Changing an antibody Fv against a cyanobacterial DUF4926 protein

A glutamine on one strand of the target, a DUF4926 domain-containing protein from Cyanobacteriota, sat where both chains of the starting antibody Fv reached it. Around it lay a patch rich in leucine, isoleucine and tyrosine. All structures and binding effects described here came from computation, and none was measured in a lab.

The target sequence: MDIGDLVRLRQPFSPEPNSERTYSYGIIAGIVWSEDASPPSSPAEIVLYLYDLDTQQIYVDSAGLQAIYAFRPDELELL

The starting Fv: VH: QVQLQESGPGLVKPSETLSLTCTVSGFSISNKFWHWVRQAPGKGLEWLGVIWYTGVANYNTPFTSRLTISVDTSKNQFSLKLSSVTAADTAVYYCARMESMALHHWGQGTLVTVSS VL: EIVLTQSPDFQSVTPKEKVTITCRASQSVGFFLHWYQQKPDQSPKLLIKHISQSVSGIPSRFSGSGSGTDFTLTINSLEAEDAATYYCQQTMQVPRTFGQGTKLEIK

A model of the two together, with the target as the first chain:
């Protein structure tokens, strides 16, 4: 599991509360490890860009930014 | 070890279709993005397109009307067809595998010359 | 489409010296900026991924830096074998565009 890897979200995620647009894939932007382990045995959170597999584009919010979102590892499926 | 190998005719007549195949060995084609990149003699790299292993493809804008990329998972291959070629399509054609959003593995390239 | 502009187009360089090559993007590419080396009659080879991340088998004299739209490839102590053409590439968007290339020759 590395920065830039494609992952599947187990449930579709909506980045905008007033939109029906959802995303089922993400690109790993960061990994947050538990402070209680050295080396950590599992991540606490995985930070994603949202990814549209059909257009192969990263989600861009209304401000023009590639917003990132945090997920627990159990919400994701590695490919 | 992962190997990519381009194959196809090295000489194509103008107005005909250029057809190339990339054979992937040592690694499964599944769950990866597969790319075509070309380079005209003495020029820089030009990205042509990408295909997800299930068949979803996206192409560089100038090629949307002439370029088809396809995948055959049973043969561990993906292919390129470029129709209505001209001398401007003379180039070395590379296939490549994307890993972590970067092109980590490249074929050796094959020169295709468009000439009458 | 994101346009990448490299500078310089061409540079004649002396062994042992530090060399820098720049890549400027027309809009933000996040960290999806990569560098490739291409020697004559060879396929491109990935040198640096994600702005500054090292790639296995690449000499440590190669490093990358930058953010947003401005990026730099650095060769800290040039060797004769580093004579090649260098390309930046962005993978933030389709189409996945390359810079025009920077050719280094030994002086």
């Amino acid at each position: 599991m590395d920065i830039g890897d494609l992952v599947r979200l187990r449930q579709p995620f909506s980045p905008e509360p007033n939109s029906e647009r959802t995303y089922s894939y993400g690109i790993i932007a960061g990994i947050v490890w538990s402070e209680d382990a050295s080396p950590p045995s599992s991540p606490a959170e995985i930070v994603l860009y949202l990814y549209d597999l059909d257009t192969q584009q990263i989600y861009v919010d209304s401000a023009g930014l590639q917003a990132i979102y945090a997920f627990r590892p159990d919400e994701l499926e590695l490919l | 070890q992962v190997q990519l190998q381009e194959s196809g005719p090295g000489l194509v007549k103008p107005s005909e279709t250029l057809s190339l195949t990339c054979t992937v060995s040592g690694f499964s084609i599944s769950n990866k993005f597969w790319h075509w990149v070309r380079q005209a003699p003495g020029k820089g790299l030009e990205w042509l397109g990408v295909i997800w292993y299930t068949g979803v493809a996206n192409y560089n804008t100038p090629f949307t009307s002439r370029l088809t990329i396809s995948v055959d998972t049973s043969k561990n291959q993906f292919s390129l067809k470029l129709s209505s070629v001209t001398a401007a399509d003379t180039a070395v054609y590379y296939c490549a595998r994307m890993e972590s959003m970067a092109l980590h593995h490249w074929g050796q390239g094959t020169l295709v010359t468009v000439s009458s | 489409e994101i346009v990448l502009t490299q500078s310089p187009d061409f540079q004649s360089v002396t062994p042992k010296e530090k060399v820098t090559i720049t890549c400027r993007a027309s809009q933000s590419v996040g960290f999806f900026l990569h560098w490739y080396q291409q020697k004559p009659d060879q396929s491109p080879k990935l040198l640096i991924k994600h702005i500054s991340q090292s790639v296995s088998g690449i000499p440590s004299r190669f490093s990358g830096s930058g953010s947003g739209t401005d990026f730099t490839l650095t060769i800290n102590s040039l060797e004769a074998e580093d004579a090649a053409t260098y390309y930046c590439q962005q993978t933030m968007q389709v189409p996945r565009t390359f810079g025009q290339g920077t050719k280094l020759e030994i002086k």

Numbering is sequential along each chain and follows no antibody scheme. The glutamine, target Gln56, initially touched heavy-chain Phe33 and Val50 and light-chain Val94. The heavy chain also covered target Leu6 and Leu53, while the light chain covered target Tyr49 and Ile58. Each round began from the best design so far, called the parent sequence.

In round 1, with heavy-chain V56I/light-chain G30A, the binder was predicted to hold the target more firmly. Heavy-chain Ile56 in CDR-H2 kept the valine's contact with target Asp54 and added a hydrogen bond from its backbone to target Gln56. Light-chain Ala30 in CDR-L1 reached target Tyr49, where glycine had made no lasting contact. Either small nonpolar addition could have helped, and both were carried forward.

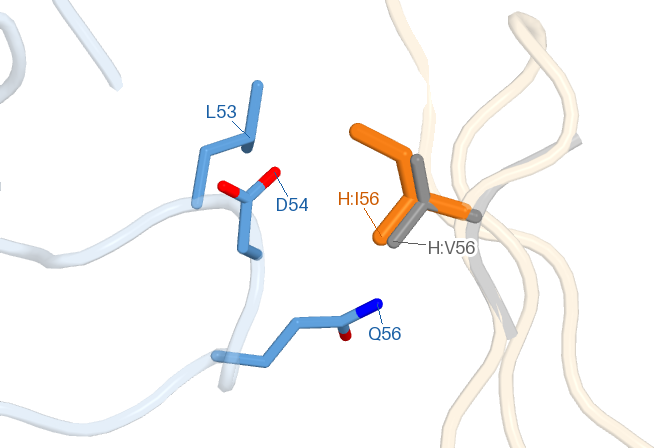
Heavy-chain V56I is shown with the old side chain in gray, the new one in orange, and target Leu53, Asp54 and Gln56 in blue. Dashes in these pictures mark polar contacts in a single prediction; the text counts only contacts that most of the models share.

When light-chain V94Y was made in round 2, predicted binding went down sharply. This CDR-L3 valine had rested against target Gln56, its backbone hydrogen-bonded to target Gln57. The variant could not be placed reliably on the target, so it is only an inference that the ring was too bulky.

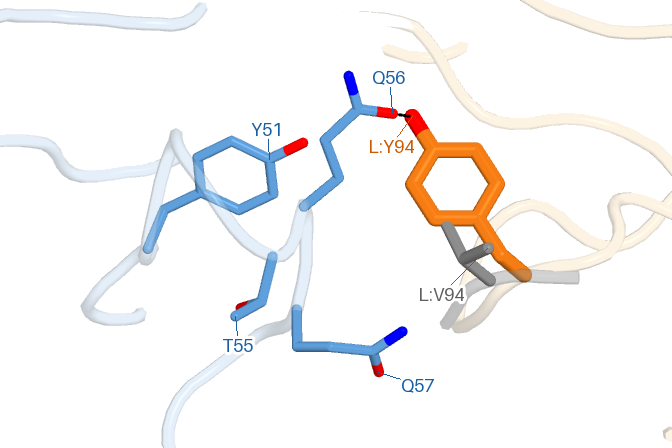
Light-chain V94Y is shown with target Tyr51, Thr55, Gln56 and Gln57.

Computed affinity after heavy-chain W52G/S100V, in round 3, stood far below that of the parent sequence. Heavy-chain Trp52 had covered target Leu6 and Leu53, and heavy-chain Ser100 had touched target Gly4 and hydrogen-bonded to target Asp5. No dependable binding geometry emerged. A broad hydrophobic ring and a hydroxyl went together, and this round could not separate their costs.

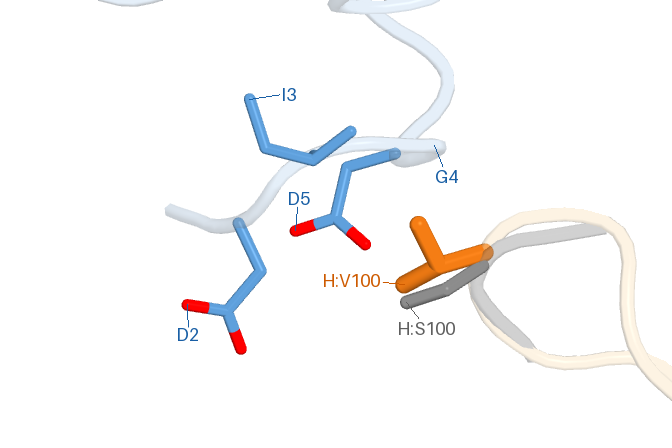
Heavy-chain S100V is overlaid on the parent pose beside target Asp2, Ile3, Gly4 and Asp5.

With heavy-chain F33I/light-chain F31E in round 4, the modelled binder held the target much less firmly. Heavy-chain Phe33 in CDR-H1 had nestled among target Leu6, Tyr51, Leu53 and Gln56, and light-chain Phe31 against target Ile3, Ala29 and Tyr49. The variant's placement was uncertain. Losing either ring, or putting a charge against a largely nonpolar patch, could have been responsible.

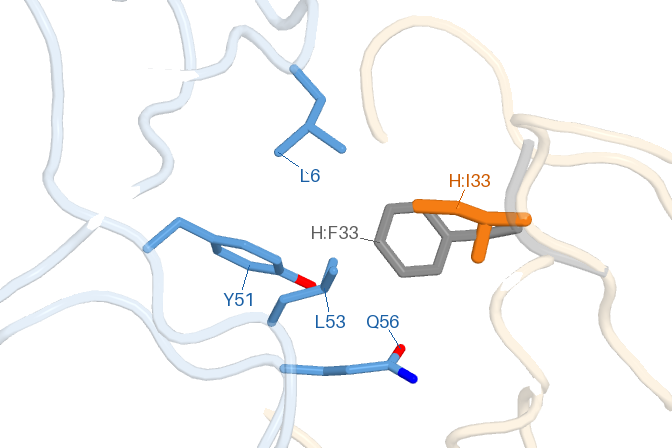
Heavy-chain F33I is overlaid on the parent pose among target Leu6, Tyr51, Leu53 and Gln56.

When round 5 made heavy-chain F33Q alone, predicted binding fell steeply, and again no trustworthy complex formed in the model. This time the loss belonged to one position. A flexible, polar amide was probably a poor substitute for a flat ring lying among the target's leucines and tyrosine.

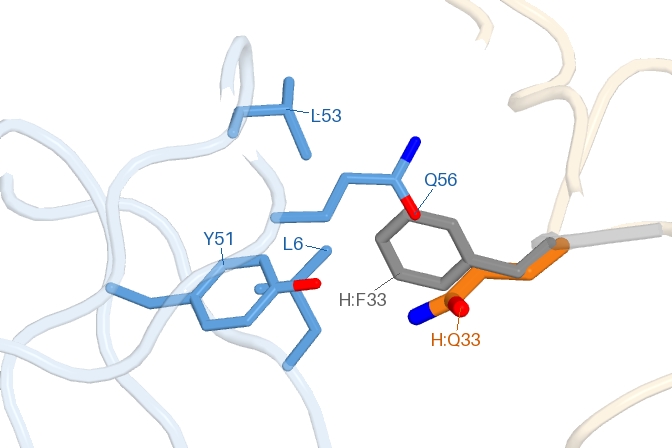
Heavy-chain F33Q is superimposed on the parent pose with target Leu6, Tyr51, Leu53 and Gln56.

Expected affinity after heavy-chain N31D/F33M, in round 6, was far below the parent's. Heavy-chain position 31 had no stable contact before or after. Heavy-chain Met33 only grazed target Tyr51 and Gln56 and missed the leucines, and light-chain Arg96 lost its hydrogen bond to the target Gln56 backbone. Hydrophobicity without the ring's shape seemed insufficient, though the aspartate may have contributed.

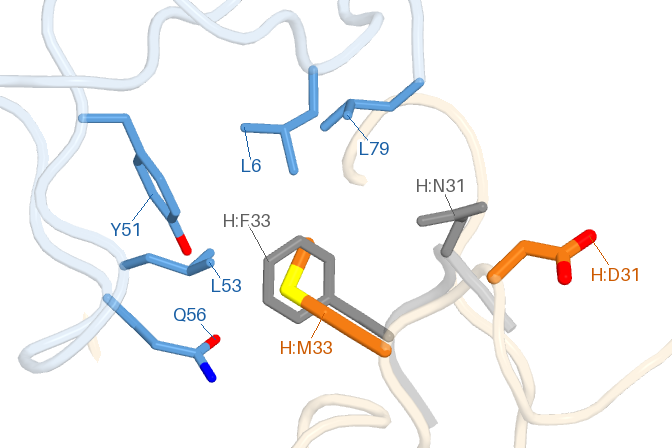
Heavy-chain N31D/F33M is shown with target Leu6, Tyr51, Leu53, Gln56 and Leu79.

With light-chain Q53E in round 7, the binder was predicted to grip the target more firmly, and the change joined the parent sequence. The CDR-L2 glutamine had only brushed target Ile3, and the glutamate made no persistent contact. Elsewhere, heavy-chain Ile56 picked up target Leu53. The local contacts did not explain the gain.

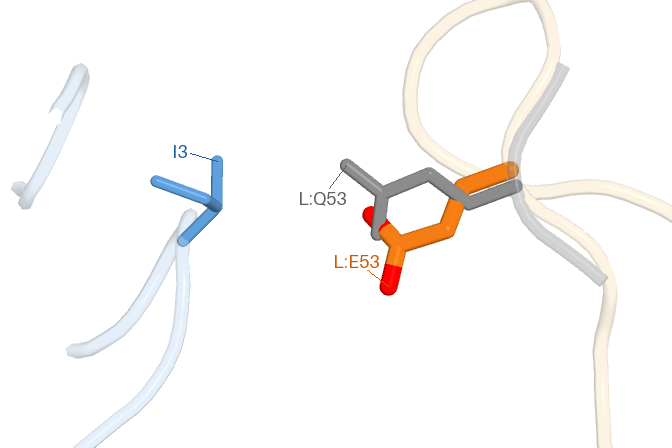
Light-chain Q53E is shown near target Ile3.

Making heavy-chain W34Y/E99D in round 8 sent computed binding up, and both changes were kept. Neither position touched the target consistently, before or after. They neighbored heavy-chain Phe33 and Ser100, so the smaller side chains may have adjusted how CDR-H1 and CDR-H3 sat, but neither could be credited separately.

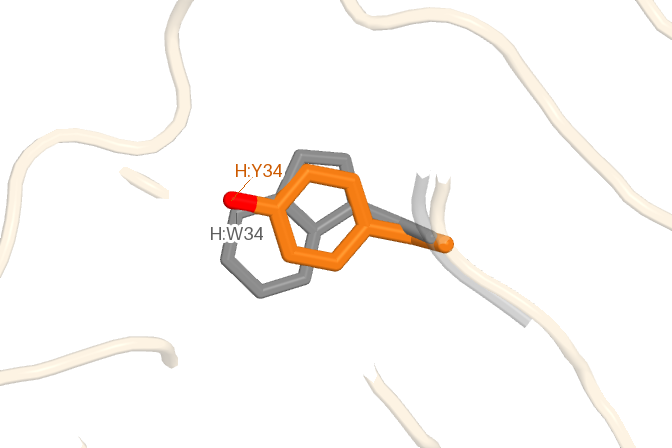
Heavy-chain W34Y is shown with no target residue near enough to draw.

Predicted affinity after light-chain A30M, in round 9, stood below that of the parent sequence. Methionine kept the alanine's contacts with target Tyr49 and Gln66 and added target Ile58, while light-chain Arg96 gained a hydrogen bond to target Gln56. However, the light-chain Ser28 backbone lost its bond to target Gln66, and heavy-chain Ile56 let go of target Leu53 and Gln56. The longer side chain may have nudged the whole Fv out of position.

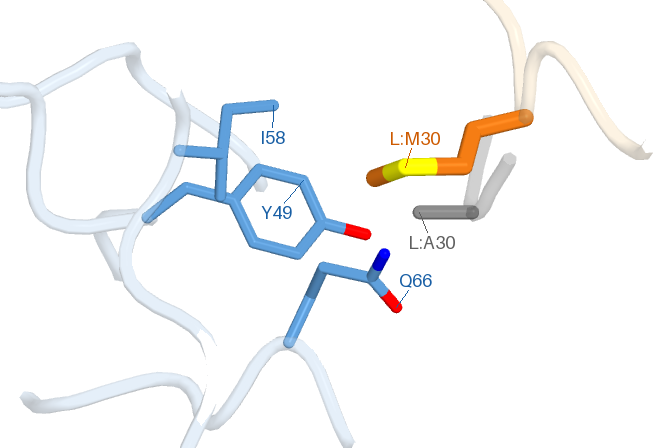
Light-chain A30M is shown with target Tyr49, Ile58 and Gln66.

With light-chain V94L in round 10, the modelled binder held the target less firmly. Leucine still lay against target Gln56, to which light-chain Arg96 gained a hydrogen bond. But heavy-chain Phe33 lost target Leu6, and heavy-chain Ile56 lost target Leu53 and Gln56. Together with the tyrosine result, this suggested little room for anything larger than valine.

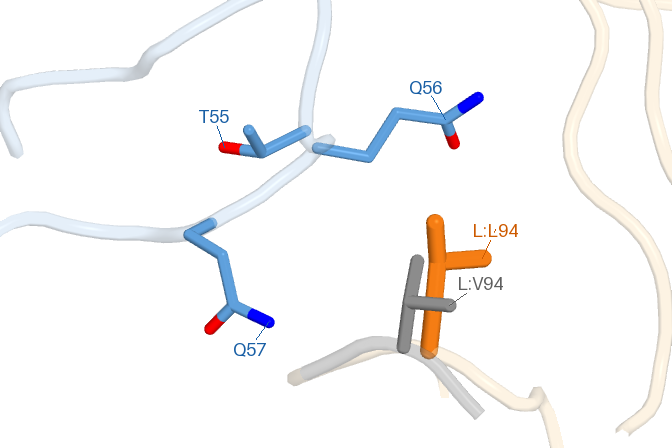
Light-chain V94L is shown beside target Thr55, Gln56 and Gln57.

When light-chain S28D was made in round 11, predicted binding stayed about where it was, and the parent kept its serine. Both the backbone and the hydroxyl of that serine had hydrogen-bonded to target Gln66. Aspartate retained only the backbone bond, which suggested that the hydroxyl was worth little.

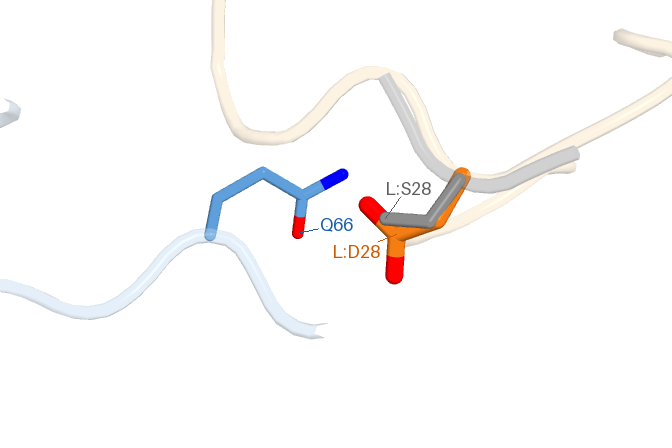
Light-chain S28D is shown next to target Gln66.

Computed affinity after light-chain F32Q, in round 12, fell far below the parent's. This CDR-L1 ring had lain across target Ile27, Tyr49 and Ile58, and the variant found no convincing position on the target. An amide presumably could not cover that greasy surface as phenylalanine had.

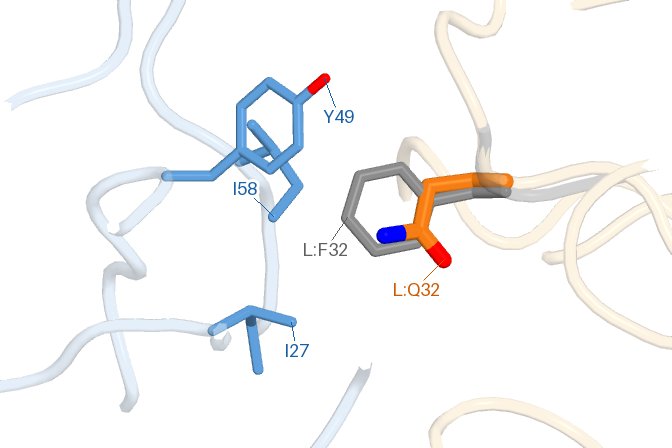
Light-chain F32Q is overlaid on the parent pose with target Ile27, Tyr49 and Ile58.

With heavy-chain W52M in round 13, the binder's predicted hold was much weaker. Methionine reached target Leu53 but not Leu6, and nearby heavy-chain Ile56 lost target Leu53 and Gln56. The breadth of the indole appeared necessary to span the leucines, which also fit the result with glycine in round 3.

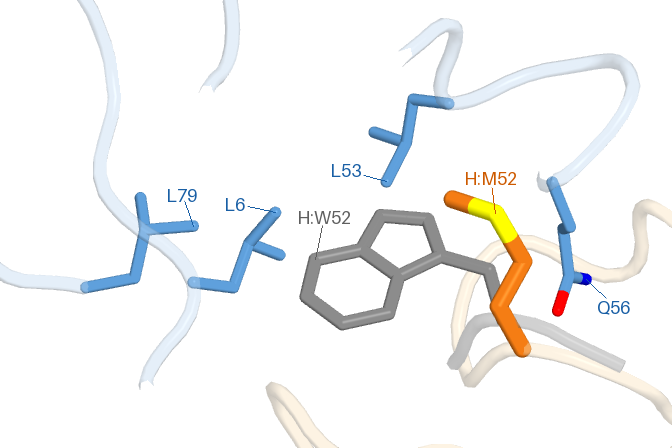
Heavy-chain W52M is shown with target Leu6, Leu53, Gln56 and Leu79.

Making light-chain H50M in round 14 drove modelled binding far down. Methionine kept the histidine's contact with target Ile3 and added target Gly4. Light-chain Lys49 formed a salt bridge with target Asp2, light-chain Glu53 met target Ile3, and heavy-chain Met101 bonded backbone to backbone with target Gly4. Meanwhile heavy-chain Phe33 lost target Leu6, and heavy-chain Ile56 lost target Leu53 and Gln56. The Fv may have tipped toward the target's N-terminus at the expense of more valuable packing.

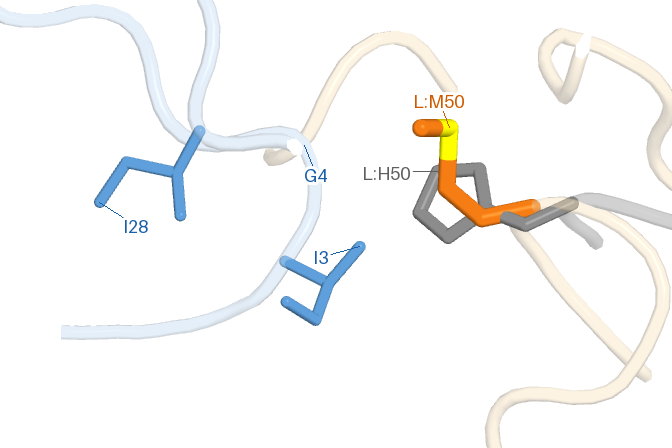
Light-chain H50M is shown with target Ile3, Gly4 and Ile28.

Expected affinity after light-chain F31R/R96G, in round 15, stood below that of the parent sequence. Light-chain Arg31 still touched target Ile3 and Tyr49, but traded packing against target Ala29 for a hydrogen bond to its backbone. Light-chain Gly96 gave up the arginine's hydrogen bonds to target Tyr51 and the Gln56 backbone, while heavy-chain Asn58 gained packing and a hydrogen bond with target Gln56. Either change could have caused the drop.

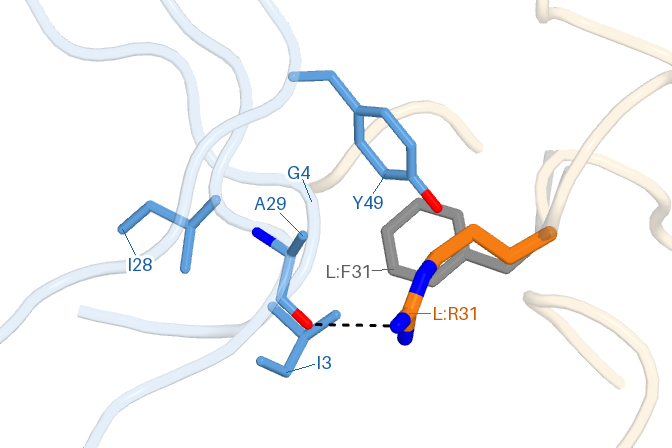
Light-chain F31R is shown with target Ile3, Gly4, Ile28, Ala29 and Tyr49.

With light-chain R96Q in round 16, the binder was predicted to hold the target more firmly, and the change was carried forward. The arginine's hydrogen bonds disappeared and glutamine made no regular contact, but heavy-chain Asn58 again bonded to target Gln56. Perhaps burying a large charged group had cost more than its bonds returned. That cast suspicion on F31R in the previous round, although glycine need not behave like glutamine.

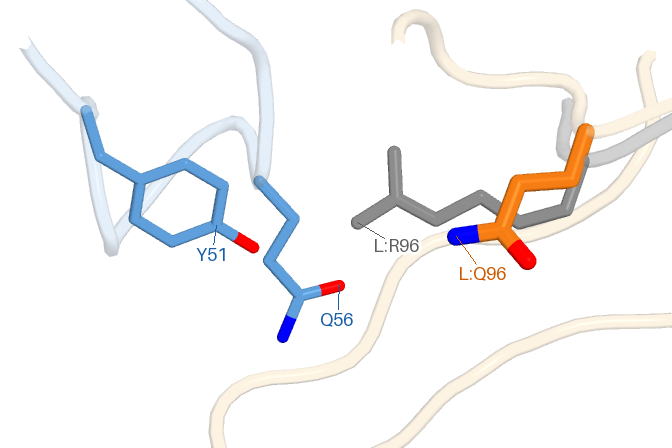
Light-chain R96Q is shown with target Tyr51 and Gln56.

When heavy-chain S100L was made in round 17, computed binding essentially stayed put, and the change was not adopted. Serine had touched target Gly4 and hydrogen-bonded to target Asp5, whereas leucine leaned on target Asp2, Gly4 and Asp5. The extra packing may have offset the missing bond.

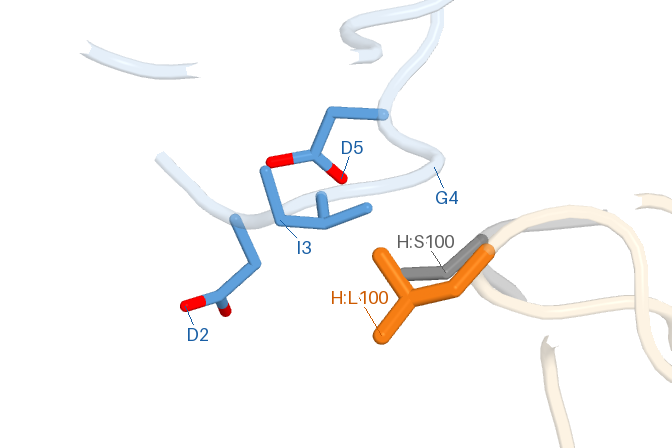
Heavy-chain S100L is shown with target Asp2, Ile3, Gly4 and Asp5.

The best design was the one from round 16, predicted to bind far better than the start. It carried heavy-chain W34Y/V56I/E99D and light-chain G30A/Q53E/R96Q.

Its sequence: VH: QVQLQESGPGLVKPSETLSLTCTVSGFSISNKFYHWVRQAPGKGLEWLGVIWYTGIANYNTPFTSRLTISVDTSKNQFSLKLSSVTAADTAVYYCARMDSMALHHWGQGTLVTVSS VL: EIVLTQSPDFQSVTPKEKVTITCRASQSVAFFLHWYQQKPDQSPKLLIKHISESVSGIPSRFSGSGSGTDFTLTINSLEAEDAATYYCQQTMQVPQTFGQGTKLEIK

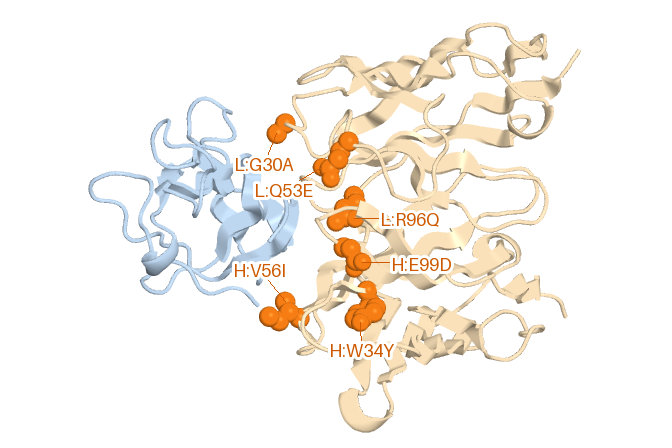
The whole final complex is shown with the target in pale blue, the binder in pale orange, and side chains that differ from the start as orange spheres.

Against this target, the predictions favored aromatic rings over the hydrophobic patches: heavy-chain Phe33 and Trp52 on target Leu6 and Leu53, and light-chain Phe32 on target Ile27, Tyr49 and Ile58. They also favored light-chain His50 beside target Ile3 and, less certainly, light-chain Phe31. Compact side chains suited light-chain positions 30 and 94. Around target Gln56, the preferred arrangement had hydrogen bonds from heavy-chain Asn58 and the Ile56 backbone, with neutral glutamine at light-chain position 96. Light-chain position 28 and heavy-chain position 100 each tolerated a replacement, and some gains came from residues outside direct contact.

The things to avoid, by these predictions, were swapping the central rings for polar or aliphatic side chains, enlarging light-chain Ala30 or Val94, and accepting new contacts at the edge when they loosened the heavy chain's fit on target Leu6, Leu53 and Gln56.